The surface of bacterial thioredoxin around its active-site cysteines poses a mixed chemical problem. A tryptophan, prolines and other nonpolar residues lie beside charged side chains and the polar backbone of loops, and a partner has to cover the former while compensating for any water it strips from the latter.

Target sequence: MANIIEANAATFDDLLTNDLPVVIDFWAPWCGPCRMLSPVVDEIAGELEGKIVVAKCNVDENQDLAMKYGVMSIPTIVMLKGGSEVMRSVGAVPKPKLKGDIEANL

The starting binder was a 125-residue nanobody that could not be placed reliably on the target: DVQLVESGGGLVQPGGSLRLSCAASGFTFGSYIMGWFRQAPGKEREFIGAISPGLGITYYAVSEKGRFTISRDNSKNTLYLQMNSLRPEDTAVYYCAAIDARGGYEFREDNIDYWGQGTLVTVSS

This is the structural model for those sequences.
Amino acid sequence: MANIIEANAATFDDLLTNDLPVVIDFWAPWCGPCRMLSPVVDEIAGELEGKIVVAKCNVDENQDLAMKYGVMSIPTIVMLKGGSEVMRSVGAVPKPKLKGDIEANL
Amino acid sequence: DVQLVESGGGLVQPGGSLRLSCAASGFTFGSYIMGWFRQAPGKEREFIGAISPGLGITYYAVSEKGRFTISRDNSKNTLYLQMNSLRPEDTAVYYCAAIDARGGYEFREDNIDYWGQGTLVTVSS
Repeated sequence: MANIIEANAATFDDLLTNDLPVVIDFWAPWCGPCRMLSPVVDEIAGELEGKIVVAKCNVDENQDLAMKYGVMSIPTIVMLKGGSEVMRSVGAVPKPKLKGDIEANL
Repeated sequence: DVQLVESGGGLVQPGGSLRLSCAASGFTFGSYIMGWFRQAPGKEREFIGAISPGLGITYYAVSEKGRFTISRDNSKNTLYLQMNSLRPEDTAVYYCAAIDARGGYEFREDNIDYWGQGTLVTVSS
């Protein structure tokens, strides 16, 4: 099982300085589509283990981080390389589309 | 006394637009996730979308294709639904709904703390 990091103020600097691309899932407990997308993210994390770092960010607990990345709707997936955004995916999308978008930016 | 009162419904031509409002009272509006449901004749009530109290972060039903926009004005304790490119299939009673954000529950019909009475939207060709 791939290790999914909780993205928050305590962990975020380590995510920004990571040598691997970082994929962040912005979500909230009240968001049904986020709950549907979450297992898709888990599967991709396992399939791309060693190629990406996957984190999840609860926007209710981390409003400053949601604001920093301009997250206006959820679910939103943001991909970082060297601390810079290279891709984002908004909404609950099918696994092949999300995984393909991530792989295109490895 | 908690009240959610929807307004702005009515008759509109296909392709038209309407803006619904939901005036809220009797609870701390800024602590609640607000959202919209609708019920077409003979169908189950369906979720449209919801908006968080803090930053106004939204999510929409997977079936929603970007024709509807949810917003809120915390200074007026009012929730809005902007509906564009309306179709006859959008004919329904539209309901405002609220759930306490602090509970961590999914915004689903079964979890809603407060419901409005509904406003009828008719899209007639």

The structures and binding effects described here, however plausible, were computed and not measured. Residues are numbered sequentially along each chain, not by an antibody scheme. Each round made its swaps in the parent sequence, meaning the best binder so far.

## Round 1: Gly104Lys

Predicted affinity after Gly104Lys, in CDR3, stood above that of the starting design. The nanobody now took a defined position, with the lysine lying against target Pro29 and forming a salt bridge to target Glu61. A hydrocarbon stem ending in a positive charge plausibly suited this pairing of ring and carboxylate. The swap was kept.

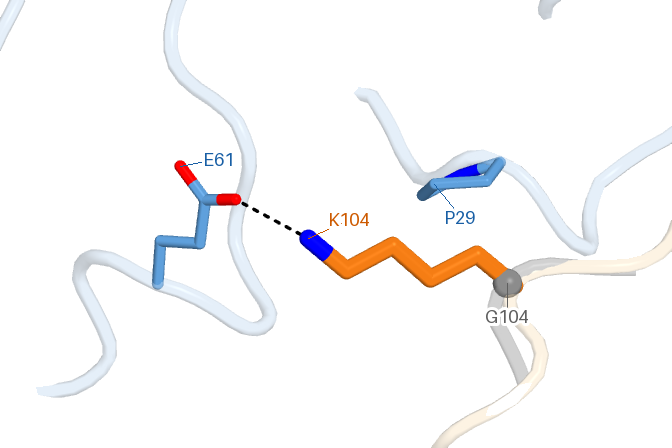
Gly104Lys, with the old side chain in gray, the new one in orange, and target Pro29 and Glu61 in blue. In every panel, a dashed line is a polar contact in that particular model; the text counts only contacts that most of the models share.

## Round 2: Ile33Val/Asp100Glu/Lys104Gly/Tyr105Arg

Ile33Val/Asp100Glu/Lys104Gly/Tyr105Arg was predicted to be roughly neutral for binding. In CDR1, valine met target Trp30 as isoleucine had. In CDR3, position 100 stayed out of steady contact, Arg105 added a faint touch on target Arg35, and Gly104 traded the lysine's contacts for a backbone hydrogen bond to that arginine. Binder Tyr59 lost its hydrogen bonds to the target backbone at Trp30 and Gly32, along with its contact with target Ile74. Gains and losses may have cancelled, and the parent sequence stayed.

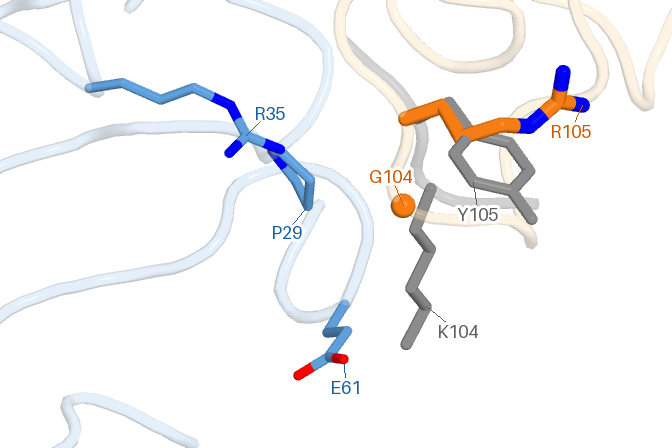
Lys104Gly/Tyr105Arg with target Pro29, Arg35 and Glu61.

## Round 3: Tyr105Arg

In the Tyr105Arg variant, modelled recognition of the target was better. The tyrosine had only grazed target Pro29 and Trp30, and the arginine did the same while also brushing target Arg35. Binder Tyr59 lost its hydrogen bond to the backbone of target Trp30. These contacts did not explain the gain. The swap was carried forward.

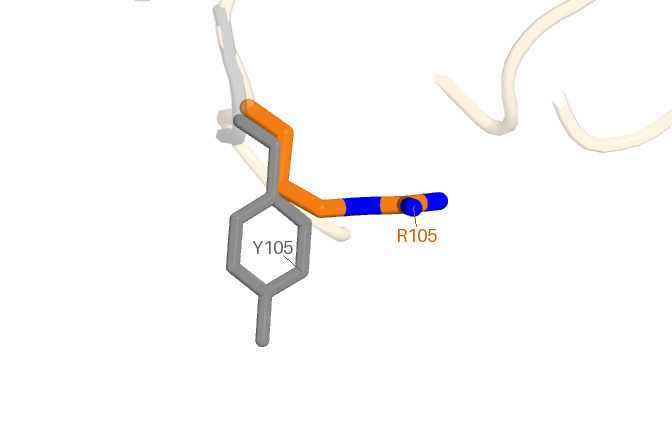
Tyr105Arg, with no target residue near enough to be drawn.

## Round 4: Ile57Arg

With Ile57Arg, in CDR2, binding was expected to fall sharply relative to the parent sequence. The isoleucine had nestled against target Val59, Ser73 and Ile74, whereas the variant had no dependable position on the target. A long, charged side chain was probably too costly to fit and desolvate on this largely nonpolar patch. Isoleucine stayed.

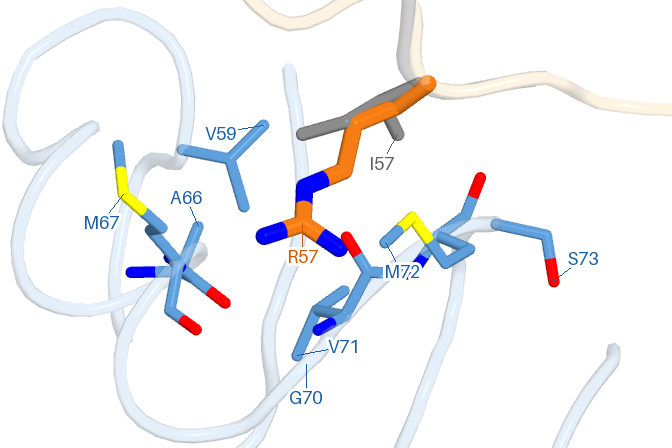
Ile57Arg laid onto the earlier design's pose, with target Val59, Ala66, Met67, Gly70, Val71, Met72 and Ser73.

## Round 5: Glu106His

Glu106His, in CDR3, was computed to be a severe impairment. The glutamate had rested against target Gly32 and Arg35. Histidine kept the arginine contact and even added a hydrogen bond there, but lost the glycine. That loss, or the removal of a negative charge beside a positive one, may have outweighed the new bond. The swap was dropped.

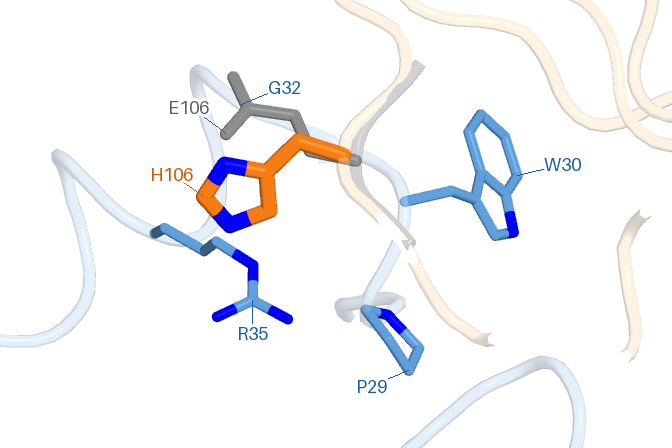
Glu106His with target Pro29, Trp30, Gly32 and Arg35.

## Round 6: Ala101Leu

With Ala101Leu, in CDR3, the binder's predicted hold on the target tightened. Alanine had made no lasting contact, but leucine reached target Asp60. The longer side chain presumably helped by covering more surface, although binder Tyr59 slipped away from target Ile74. Leu101 joined the parent sequence.

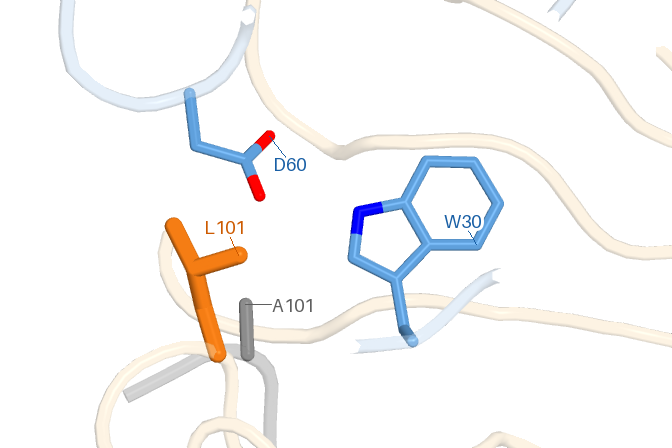
Ala101Leu with target Trp30 and Asp60.

## Round 7: Asp110Glu

Computed affinity after Asp110Glu stood about level with that of the parent sequence. Neither acid at this CDR3 position engaged the target steadily, so an extra methylene with the same charge probably had little to alter. The swap was not kept.

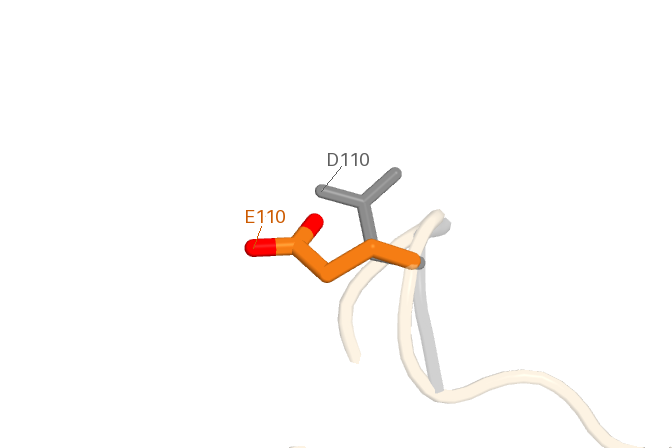
Asp110Glu, with no target residue close enough to appear.

## Round 8: Ile99Leu

Ile99Leu, also in CDR3, was predicted to be about neutral for binding. Isoleucine had skimmed target Trp30, and its isomer made no steady contact. So light a touch apparently contributed little, and the parent sequence was retained.

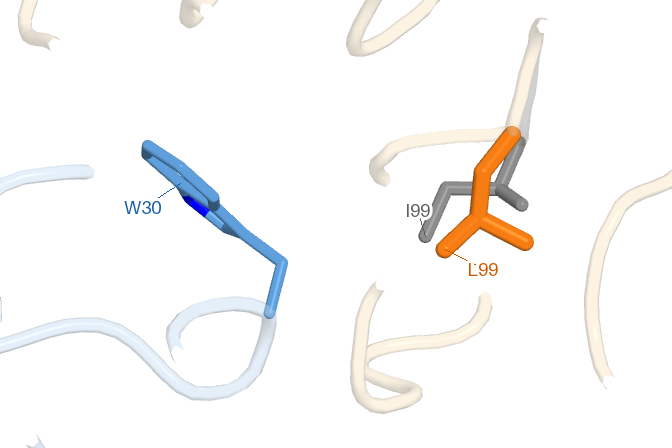
Ile99Leu with target Trp30.

## Round 9: Arg105Tyr

In the Arg105Tyr variant, modelled recognition was far poorer. Both side chains made only glancing contact with target Pro29, Trp30 and Arg35. The reversal, however, removed a hydrogen bond that the backbone of binder Lys104 by then made to target Arg35. Arg105 may therefore have acted indirectly, by supporting the shape of CDR3, and it stayed.

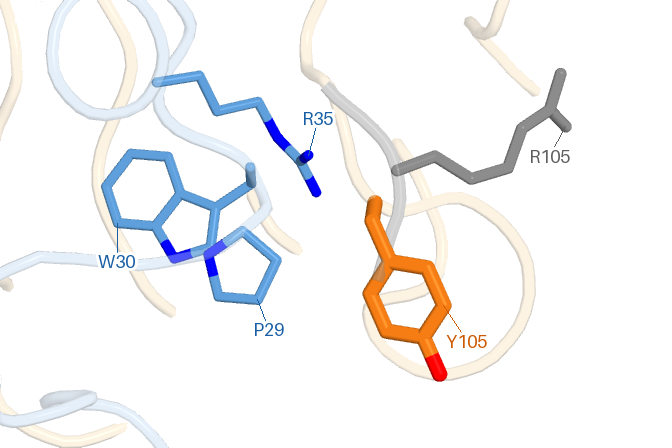
Arg105Tyr with target Pro29, Trp30 and Arg35.

## Round 10: Ile33Val/Gly54Lys/Ile99Leu/Arg108Ile

The prediction for Ile33Val/Gly54Lys/Ile99Leu/Arg108Ile was an improvement. In CDR2, Lys54 settled against target Gln63, which glycine had scarcely reached. Binder position 33 still leaned on target Trp30, position 99 still grazed it, and position 108 in CDR3 remained unengaged. The lysine contact was the most visible change, but no variant isolated it, so the credit belonged to the group. All four swaps were kept.

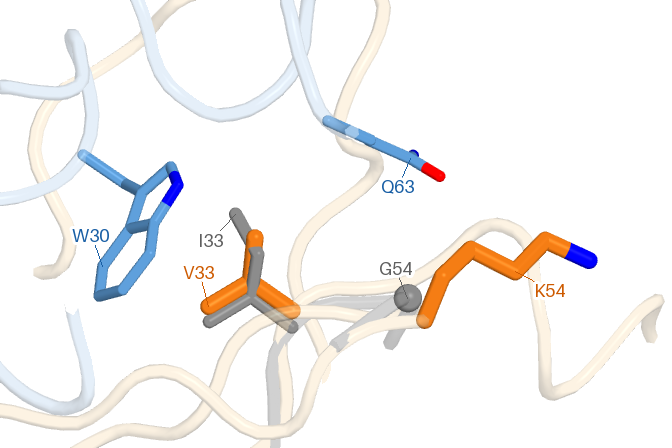
Ile33Val/Gly54Lys with target Trp30 and Gln63.

## Round 11: Ala50Ser

Ala50Ser, in CDR2, was expected to impair binding greatly. Serine lay against target Trp30 just as alanine had, but binder Tyr59 lost its hydrogen bond to the backbone of target Gly32. A hydroxyl beside the indole ring may have been costly to bury, or may have disturbed the tyrosine. Alanine was retained.

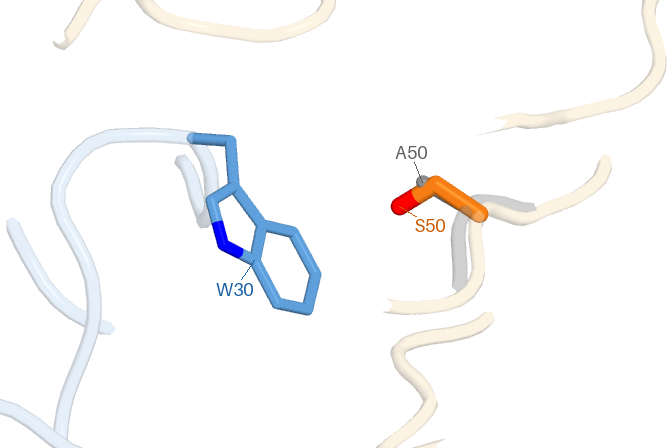
Ala50Ser with target Trp30.

## Round 12: Thr58Trp/Leu101Lys/Lys104Val/Phe107Val

With Thr58Trp/Leu101Lys/Lys104Val/Phe107Val, the predicted hold loosened drastically, and the nanobody could no longer be placed with confidence. In the parent sequence, Thr58 of CDR2 had formed backbone-to-backbone hydrogen bonds with target Met72 and Ile74. Phe107 of CDR3 had bonded in the same way to target Trp30 while also pressing against it. The swaps further replaced the leucine that met target Asp60 and the lysine paired with target Glu61. No single swap could be blamed, and all were discarded.

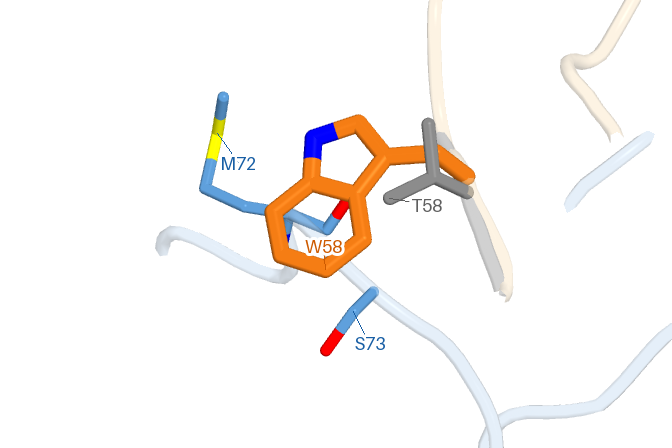
Thr58Trp with target Met72 and Ser73.

## Round 13: Arg102Glu

Predicted affinity after Arg102Glu was roughly level with that of the parent sequence. Neither residue at this CDR3 position held a target contact, which probably explained why even a charge reversal was tolerated. The parent sequence stood.

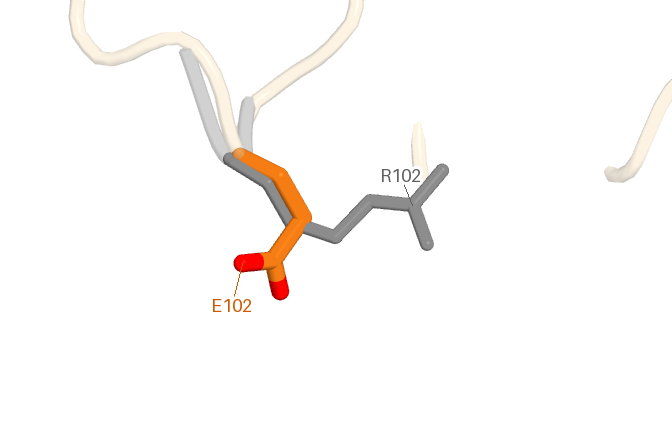
Arg102Glu, with no target residue within drawing range.

## Round 14: Gly30Ser

Gly30Ser, in CDR1, was computed to be essentially neutral for binding. Glycine had no steady partner on the target, and the small polar serine found none either. The swap was set aside.

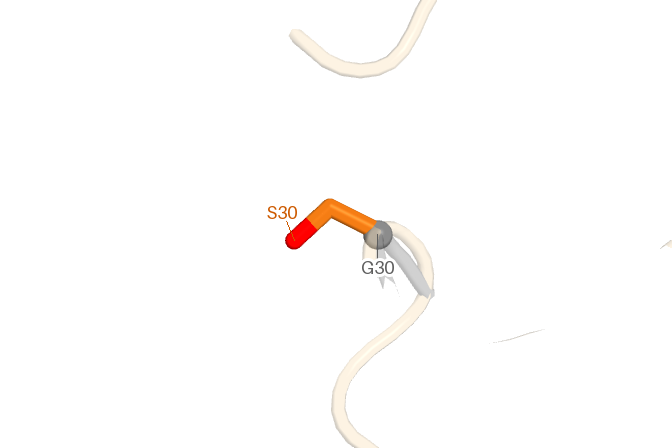
Gly30Ser, with no target residue near enough to show.

## Round 15: Gly103Ser

In the Gly103Ser variant, modelled recognition was intact but no better. This CDR3 position made no persistent contact before or after, and the loop seemed able to accept a small side chain. The parent sequence was unchanged.

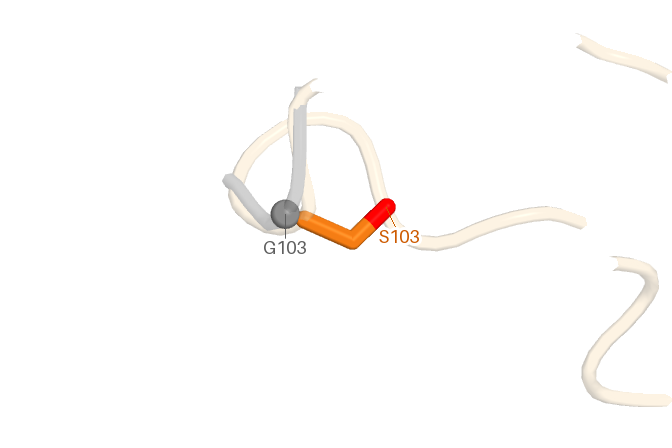
Gly103Ser, with no target residue close enough to be drawn.

## Round 16: Gly30Ser/Ser52Gly/Arg102Glu/Gly103Ser

With Gly30Ser/Ser52Gly/Arg102Glu/Gly103Ser, binding was expected to increase relative to the parent sequence. In CDR2, Ser52 had sat against target Trp30, which glycine only brushed, and binder Ile57 gained a contact with target Val71. The other three swaps made no steady contacts and had each been neutral alone. That pointed to Ser52Gly, which perhaps let CDR2 settle differently, although it was never tried alone and a joint effect remained possible. All four were kept.

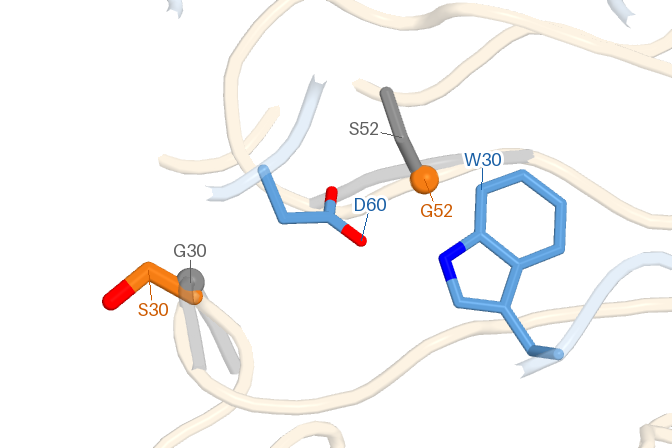
Ser52Gly/Gly30Ser with target Trp30 and Asp60.

## What the target asked of a binder

The design from round 16 was the best overall, with a confidently modelled interface and predicted binding far better than at the start.

Final sequence: DVQLVESGGGLVQPGGSLRLSCAASGFTFSSYVMGWFRQAPGKEREFIGAIGPKLGITYYAVSEKGRFTISRDNSKNTLYLQMNSLRPEDTAVYYCAALDLESKREFIEDNIDYWGQGTLVTVSS

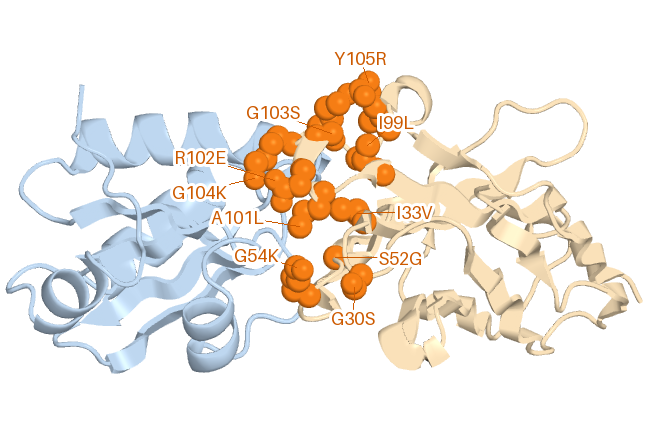
The whole final complex, with the target in pale blue, the binder in pale orange and the side chains that differ from the start as orange spheres.

The predictions favored a largely nonpolar surround for target Trp30, built from binder Val33, a small Ala50, and the aromatic Tyr59 and Phe107. Tyr59 also covered target Cys31 and Pro33 and hydrogen-bonded to the target backbone at Trp30 and Gly32. Elsewhere in CDR2, hydrophobic Ile57 lay against target Val59 and the stretch from Val71 to Ile74, Thr58 paired with the target backbone, Lys54 met target Gln63, and Leu55 met target Gln63 and Met67.

In CDR3, the predictions favored complementary charges, with Lys104 by target Glu61 and Glu106 by target Arg35. They also preferred leucine to alanine at position 101 and, despite its slight contact, arginine to tyrosine at 105. The swaps to avoid were arginine at 57, serine at 50, histidine at 106, a return to tyrosine at 105, and the combined replacement tried at 58, 101, 104 and 107. Single swaps at binder positions 30, 99, 102, 103 and 110, which had little or no contact with the target, left predicted binding about the same.